# Mutating an antibody Fv against the birch Ole e 1-like protein

This site on the Ole e 1-like protein of Betula pendula posed a mixed chemical problem: exposed hydrophobic side chains lay among charged and polar groups, largely on loops. A binder had to cover the former while leaving the latter paired or solvated. All structures and binding outcomes here were computer predictions, and none was measured.

Target sequence: ESRFFVEGKVYCDNCRTQFVTKLSTYMKGAKVSLECRNREGGTLIYSSDSETDKSGTYRIPVDGDHEEEICEIALKKSSDPDCSEVSKDPFLKKSARISLTKNNGISTPVRLANPLGFMKKKPLPECAKALRELGMNPDDVIQ

Starting Fv: VH: QVQLVQSGAEVKKPGASVKVSCKAFGYTFTSYSIHWVRQAPGQGLEWVGWIYPGNNMKNYAQKFQGRVTMTRDTSISTAYMELSRLRSDDTAVYYCARYDNSDNKSDIWGQGTMVTVSS VL: DIQMTQSPSSVSASVGDRVTIACRASESIYTALNWYQQRPGKAPQLLIYAGASLQSGVPSRFSGSGSGTDFTLTINSLQPEDFATYYCQQSDGARYTFGGGTKLEIK

The predicted pose of the binder on its target:
Amino acid sequence: ESRFFVEGKVYCDNCRTQFVTKLSTYMKGAKVSLECRNREGGTLIYSSDSETDKSGTYRIPVDGDHEEEICEIALKKSSDPDCSEVSKDPFLKKSARISLTKNNGISTPVRLANPLGFMKKKPLPECAKALRELGMNPDDVIQ
Amino acid sequence: QVQLVQSGAEVKKPGASVKVSCKAFGYTFTSYSIHWVRQAPGQGLEWVGWIYPGNNMKNYAQKFQGRVTMTRDTSISTAYMELSRLRSDDTAVYYCARYDNSDNKSDIWGQGTMVTVSS
Amino acid sequence: DIQMTQSPSSVSASVGDRVTIACRASESIYTALNWYQQRPGKAPQLLIYAGASLQSGVPSRFSGSGSGTDFTLTINSLQPEDFATYYCQQSDGARYTFGGGTKLEIK
């Protein structure tokens, strides 16, 4: 019988970039859910809730093989009211897909999900410098 | 029908600039990023940069910083990539691709634009 | 920038063979890895996203695996249309990187 562990991190997106930067901070107590849905109708088949530890890490034990399902991690609730925005903008990521099958050649049961971030309502003052160091124009980020 | 249509082939001399266009059809232009990827003859794919038309957010590969500019005109659903100070090793096919940030995938590609830089 | 090392650079195989192509990231990219197929003279086409998720319309003989730094693309029971060049691409963070490509040739 297969048992997987999905591991990932939740961060505060202090610069509203939709990816981790040096100004991102990992969030303790953030709530996430693993959701697996069938491919045809999108019906929820499997669900498991979790919460991040002091390092911002969650770890979800998963029973069974979910090869025929689309599985993803979704943000559910921020632990920081100043960093709790989850936008419906398609550019903004609110879930991470993850493969939960032994039939894909992965030898370890631990599967690393993409980091997920709640957005800070207003970017930190330091974000302009951080974005320029990445080669981005700070004026193009804030919308 | 979802598609990206690029401008036609260009022949340029070293030191010139080129601006390639990428017009989007059949989807909400401001809801997906546009990535630019090039391929020199006989070579692999090389990522040039991305632009998000919804808010004009963008980033370029370090190799192209200072030489590439990506813009968009949302009124005509068109993205642009301009490369300046052209050299012979900029000869390549330049592709635009729609990028879905929710799934982190480039699912629709333009037909490519051949840019030839010859002395 | 994150470096992507793709191997082998080329492979010869026969119709019906099973082929595995590897891609290694210089640091963890979690599942932010895509696989593309490019036939000669054509634009690339997406096969696999998020490390192992199959794009709509792609045959089930294609599969992806991995998370973190080590990823593979597997083609079970090669078909004539599968002879092409394959690229991995990481999409973690602000800048993206392609692997060097793997040319899959007949015999």
């Amino acid at each position: 019988e297969s048992r997987f562990f999905v591991e990932g991190k939740v961060y505060c997106d202090n610069c509203r970039t939709q990816f981790v930067t040096k100004l991102s901070t990992y969030m303790k107590g953030a709530k996430v859910s693993l959701e697996c849905r069938n491919r045809e109708g999108g019906t929820l088949i499997y669900s498991s809730d979790s919460e991040t530890d002091k390092s911002g890490t969650y770890r979800i034990p998963v029973d069974g093989d979910h090869e025929e399902e689309i599985c993803e991690i979704a943000l559910k609730k921020s632990s920081d009211p100043d960093c709790s925005e989850v936008s419906k903008d398609p550019f903004l990521k609110k879930s991470a897909r993850i493969s939960l099958t032994k039939n894909n050649g992965i030898s370890t049961p631990v599967r690393l999900a993409n980091p997920l971030g709640f957005m800070k309502k207003k970017p930190l003052p330091e974000c302009a410098k951080a974005l320029r160091e990445l080669g981005m124009n700070p004026d193009d980020v804030i919308q | 029908q979802v598609q990206l249509v690029q401008s036609g082939a260009e022949v340029k001399k070293p030191g010139a600039s080129v601006k390639v266009s990428c017009k989007a059809f059949g989807y909400t232009f401001t809801s997906y990023s546009i990535h630019w990827v090039r391929q020199a003859p006989g070579q692999g794919l090389e990522w040039v940069g991305w632009i998000y038309p919804g808010n004009n957010m963008k980033n370029y590969a370090q190799k192209f910083q200072g030489r590439v500019t990506m813009t968009r005109d949302t009124s005509i659903s068109t993205a642009y990539m301009e490369l300046s100070r052209l050299r012979s090793d900029d000869t390549a096919v330049y592709y635009c691709a729609r990028y879905d940030n929710s799934d982190n995938k480039s699912d629709i590609w333009g037909q490519g634009t051949m840019v030839t830089v010859s002395s | 920038d994150i470096q992507m090392t793709q191997s082998p650079s080329s492979v010869s195989a026969s119709v019906g063979d099973r082929v595995t192509i590897a891609c290694r990231a210089s640091e963890s990219i979690y599942t932010a890895l895509n696989w593309y197929q490019q036939r000669p003279g054509k634009a690339p086409q997406l096969l696999i996203y998020a490390g192992a998720s199959l794009q709509s319309g792609v045959p089930s003989r294609f599969s992806g695996s991995g998370s973190g730094t080590d990823f593979t693309l597997t083609i079970n029971s090669l078909q004539p249309e599968d002879f092409a060049t394959y690229y991995c691409q990481q999409s973690d963070g602000a800048r993206y990187t392609f692997g060097g490509g793997t040319k899959l040739e007949i015999k």

Numbering ran sequentially along each chain, not by an antibody scheme. Each mutant was built on and compared with the best design so far, called the baseline.

## 1. Light-chain A52G and S53I

In CDR-L2, A52 grazed target S99 and N104, and S53 grazed target R97. The prediction for A52G with S53I was better binding, and both were carried forward.

Light-chain I53 lay against target R97 and I98, while G52 still brushed target S99. Isoleucine plausibly suited the aliphatic stem of the arginine and its nonpolar neighbor, although neither mutation was tested alone.

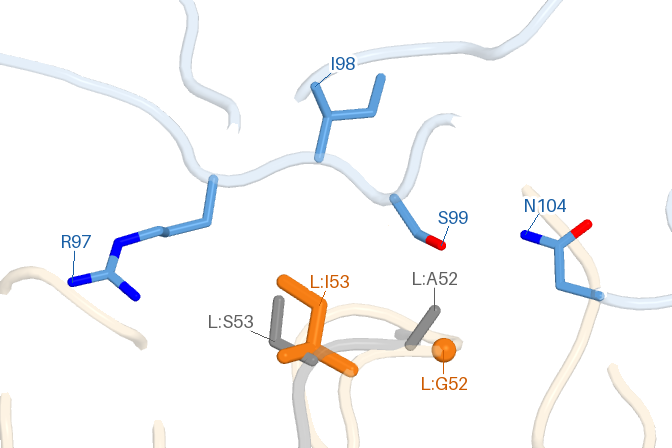
Light-chain S53I and A52G near target R97, I98, S99 and N104, with old side chains gray, new ones orange and target residues blue. In every panel, a dashed line is a polar contact in that particular model; the discussion ignores those that don't recur across predictions.

## 2. Heavy-chain N56Y; light-chain D92W, G93I and A94M

Heavy-chain N56 skimmed target D140. In CDR-L3, D92 had no stable contact, G93 grazed target F19, and A94 rested on it. Per the model, these mutations probably lowered affinity greatly, and the baseline stood.

Light-chain W92 reached target V20, Y26 and P115, and M94 met target F19 and M136, but the Fv bound in a different pose. The enlarged loop may no longer have fitted the original arrangement.

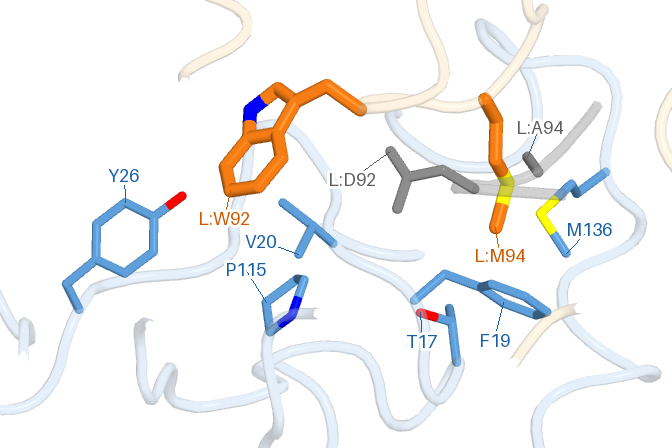
Light-chain A94M and D92W near target F19, V20, Y26, P115 and M136.

## 3. Heavy-chain Y52R and S102A; light-chain T31S and D92H

Heavy-chain Y52 hydrogen-bonded to target D89 and leaned on F91, while S102 brushed target K93 and S95. Light-chain T31 hydrogen-bonded to target N114, and D92 lacked a partner. Carrying these mutations, the Fv formed a stronger predicted interaction and became the baseline.

Light-chain S31 kept a backbone hydrogen bond to target N114 and engaged the target L112 backbone through both its hydroxyl and its main chain. Light-chain H92 met target P115, and heavy-chain R52 bonded to the target T17 backbone. Backbone pairing and a ring against proline were plausible, inseparable contributors.

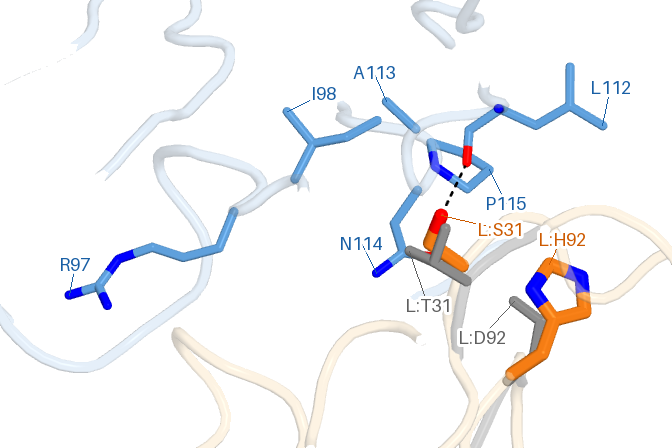
Light-chain T31S and D92H near target L112, N114 and P115.

## 4. Heavy-chain M57L and D103R

M57 contacted target T17, M136 and V141, and D103 formed a salt bridge with target R97. The mutations made predicted binding about the same and were dropped.

Heavy-chain L57 retained contact with target M136. Heavy-chain R103 lay against the like-charged target R97, but new CDR-H3 hydrogen bonds to target K94 and S95 may have offset the repulsion.

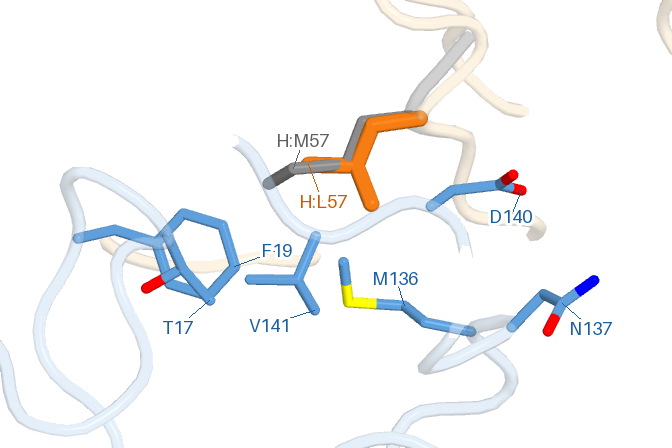
Heavy-chain M57L near target T17, M136, D140 and V141.

## 5. Heavy-chain W50K; light-chain Y30W, Y49D and H92W

Heavy-chain W50 touched target F19. In the light chain, Y30 covered target L112, A113 and P115, Y49 hydrogen-bonded to target R97, and H92 touched target P115. For this mutant, modelled binding probably persisted unchanged, so the baseline stayed.

The light-chain tryptophans covered more surface, and D49 formed a salt bridge with target R97. However, heavy-chain K50 found no partner, heavy-chain D103 lost its salt bridge, and light-chain S31 lost its main-chain pairing with target L112. Gains and losses apparently cancelled.

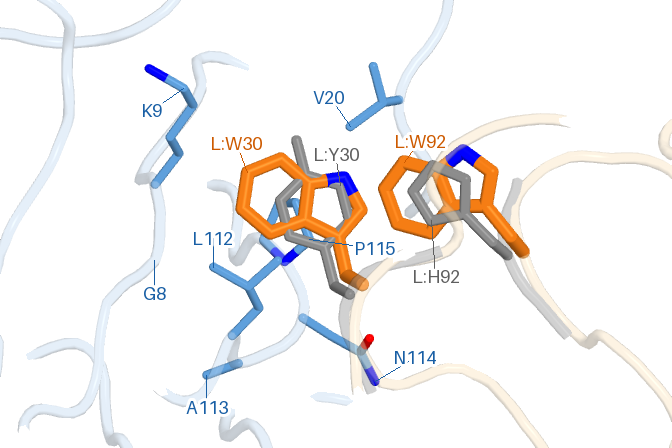
Light-chain Y30W and H92W near target K9, V20, L112 and P115.

## 6. Heavy-chain A102S; light-chain S31T

Heavy-chain A102 lightly touched target F91, L92, K93 and S95, and light-chain S31 bonded to target L112 and N114. Relative to the baseline, predicted binding deteriorated sharply, and both reversions were rejected.

Heavy-chain S102 remained a marginal contact. Light-chain T31 bonded to target N114 but not L112, and light-chain Y30 also left target L112. Threonine's extra methyl may have obstructed close backbone pairing, though the heavy-chain mutation could have contributed.

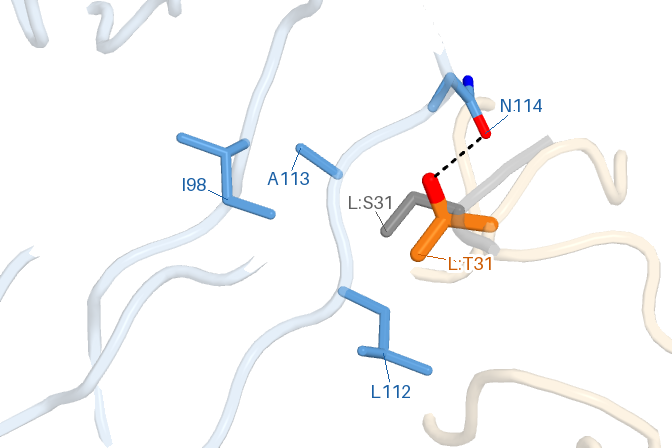
Light-chain S31T near target I98, L112, A113 and N114.

## 7. Light-chain S31N and G52A

S31 paired with target L112 and N114, while G52 only skimmed target S99. The computed call was worse binding, and the baseline was retained.

Light-chain N31 bonded to the backbones of target R97 and L112, and A52 met target N104. Yet the main-chain pairing vanished, as did hydrogen bonds from light-chain A32 to target N114 and from light-chain S67 to target L112. The new contacts probably did not compensate for that network.

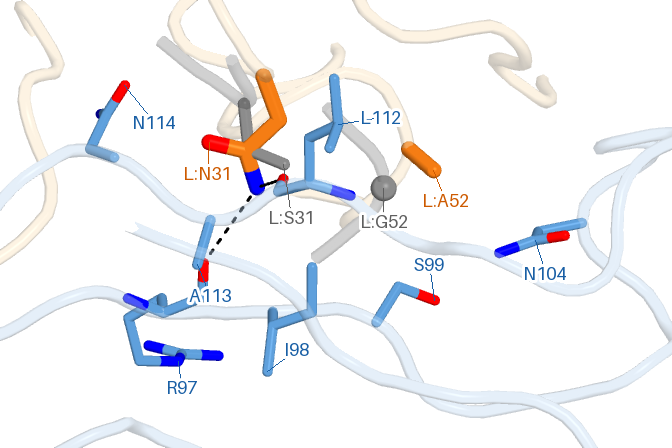
Light-chain S31N and G52A near target R97, N104, L112 and N114.

## 8. Heavy-chain N55E and N56G

Both CDR-H2 asparagines grazed target D140. Per the model, the mutations probably did not alter affinity, and they were not kept.

Both replacements made only glancing contacts, suggesting that this edge contributed little.

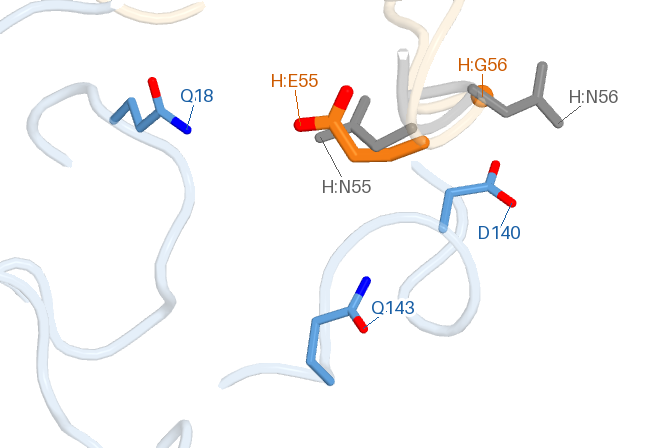
Heavy-chain N55E and N56G near target Q18, D140 and Q143.

## 9. Heavy-chain S31Y and N104Q

Heavy-chain S31 rested on target F91, and heavy-chain N104 brushed target K93 and N114. With these mutations, the predicted interaction roughly matched that of the baseline, which stayed.

Heavy-chain Y31 still contacted target F91, and Q104 hydrogen-bonded to target K93. A bond to a flexible lysine may have offered little over hydration.

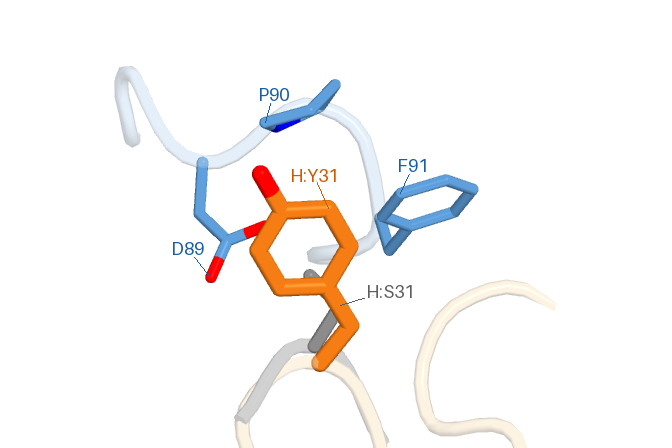
Heavy-chain S31Y near target D89, P90 and F91.

## 10. Heavy-chain W50F, N56D, M57Q and D103E

W50 touched target F19, N56 grazed target D140, M57 contacted target T17, M136 and V141, and D103 paired with target R97. The mutations left computed binding essentially no different and were set aside.

Heavy-chain F50 lost contact, but Q57 touched target M136 and bonded to the target D140 backbone, while E103 preserved the salt bridge. Polar gains may have balanced the lost packing.

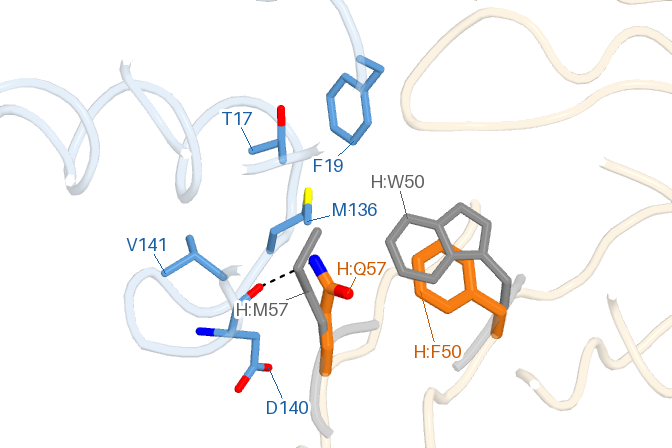
Heavy-chain M57Q and W50F near target F19, M136 and D140.

## 11. Heavy-chain S31A, N56G, Y99H and D103L

S31 touched target F91, N56 skimmed target D140, Y99 had no lasting contact, and D103 formed its salt bridge with target R97. Predicted binding probably remained unchanged for this mutant, which was not adopted.

Heavy-chain A31 still met target F91, and L103 lay against target R97 without an ion pair, suggesting that this salt bridge was dispensable.

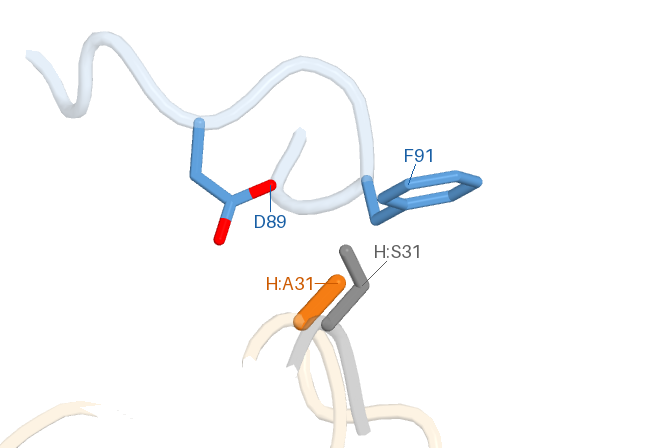
Heavy-chain S31A near target D89 and F91.

## 12. Heavy-chain S31Y; light-chain H92Y

Heavy-chain S31 contacted target F91, and light-chain H92 contacted target P115. Relative to the baseline, modelled binding held level, and neither mutation was kept.

Each tyrosine retained its predecessor's partner, so the larger side chains apparently added little.

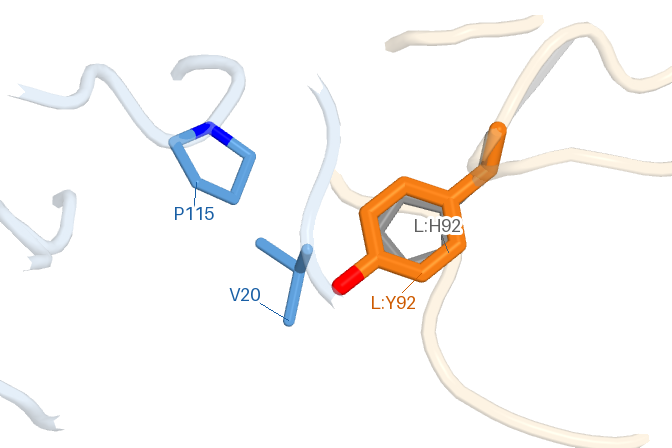
Light-chain H92Y near target V20 and P115.

## 13. Heavy-chain S31G and K105Y

S31 lay against target F91, whereas K105 had no consistent target contact. The prediction was slightly better binding, and this mutant became the baseline.

Heavy-chain G31 only grazed target F91, but heavy-chain T28 now packed against that residue and heavy-chain N101 bonded to its backbone. Y105 stayed off the target. The mutated residues' own contacts did not explain the gain; the loops may have settled differently.

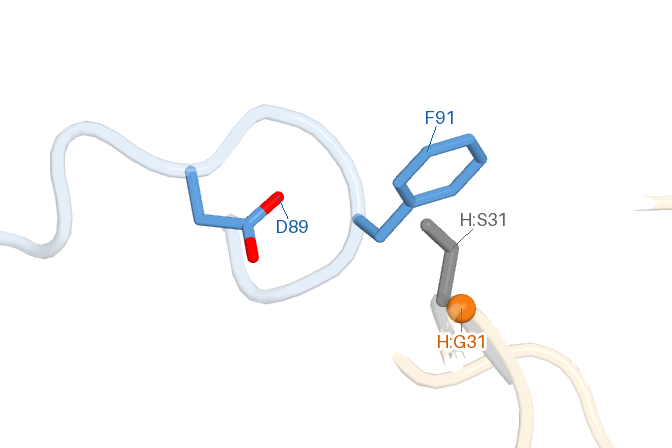
Heavy-chain S31G near target D89 and F91.

## 14. Heavy-chain D103W and N104D

Heavy-chain D103 now leaned on target R97 and bonded to its backbone, while heavy-chain N104 hydrogen-bonded to target K94. Per the model, the mutations probably left affinity unaltered, and the baseline stood.

Heavy-chain W103 contacted target E72 and R97, and D104 formed a salt bridge with target K93. Heavy-chain M57 lost target T17 and M136, possibly cancelling these gains.

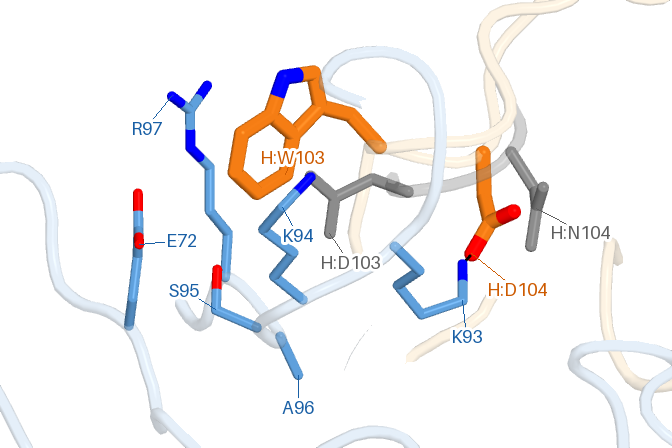
Heavy-chain D103W and N104D near target E72, K93, K94 and R97.

## The resulting design and what the predictions favored

The best design was mutant 13, predicted to bind far better than the start. It carried heavy-chain S31G, Y52R, S102A and K105Y, and light-chain T31S, A52G, S53I and D92H.

Final Fv: VH: QVQLVQSGAEVKKPGASVKVSCKAFGYTFTGYSIHWVRQAPGQGLEWVGWIRPGNNMKNYAQKFQGRVTMTRDTSISTAYMELSRLRSDDTAVYYCARYDNADNYSDIWGQGTMVTVSS VL: DIQMTQSPSSVSASVGDRVTIACRASESIYSALNWYQQRPGKAPQLLIYAGGILQSGVPSRFSGSGSGTDFTLTINSLQPEDFATYYCQQSHGARYTFGGGTKLEIK

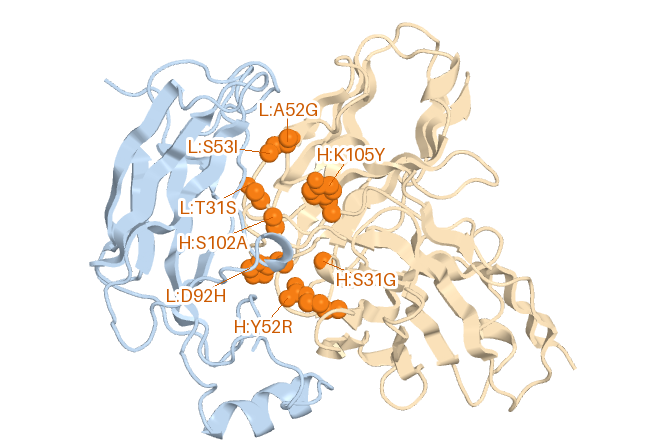
The final complex, with the target pale blue, the binder pale orange and side chains that differ from the start as orange spheres.

The predictions most clearly favored designs with a small, unbranched serine at light-chain position 31, paired with the target L112 backbone and bonded to target N114, although no mutation was tested alone. Nearby, they favored an aliphatic residue at light-chain 53, beside G52, against target R97 and I98. Rings at light-chain 30 and 92 covered target P115, and several ring types were tolerated.

In the heavy chain, T28 and Y32 covered target F91, while W50 and M57 covered target F19 and M136. These latter positions accepted other side chains, and heavy-chain 103 accepted acidic, basic or nonpolar residues beside target R97.

The predictions disfavored mutants with threonine or asparagine at light-chain 31, and the one that enlarged light-chain 92 to 94 together. Mutants that added salt bridges brought no predicted gain; preserving close backbone pairing appeared to matter more.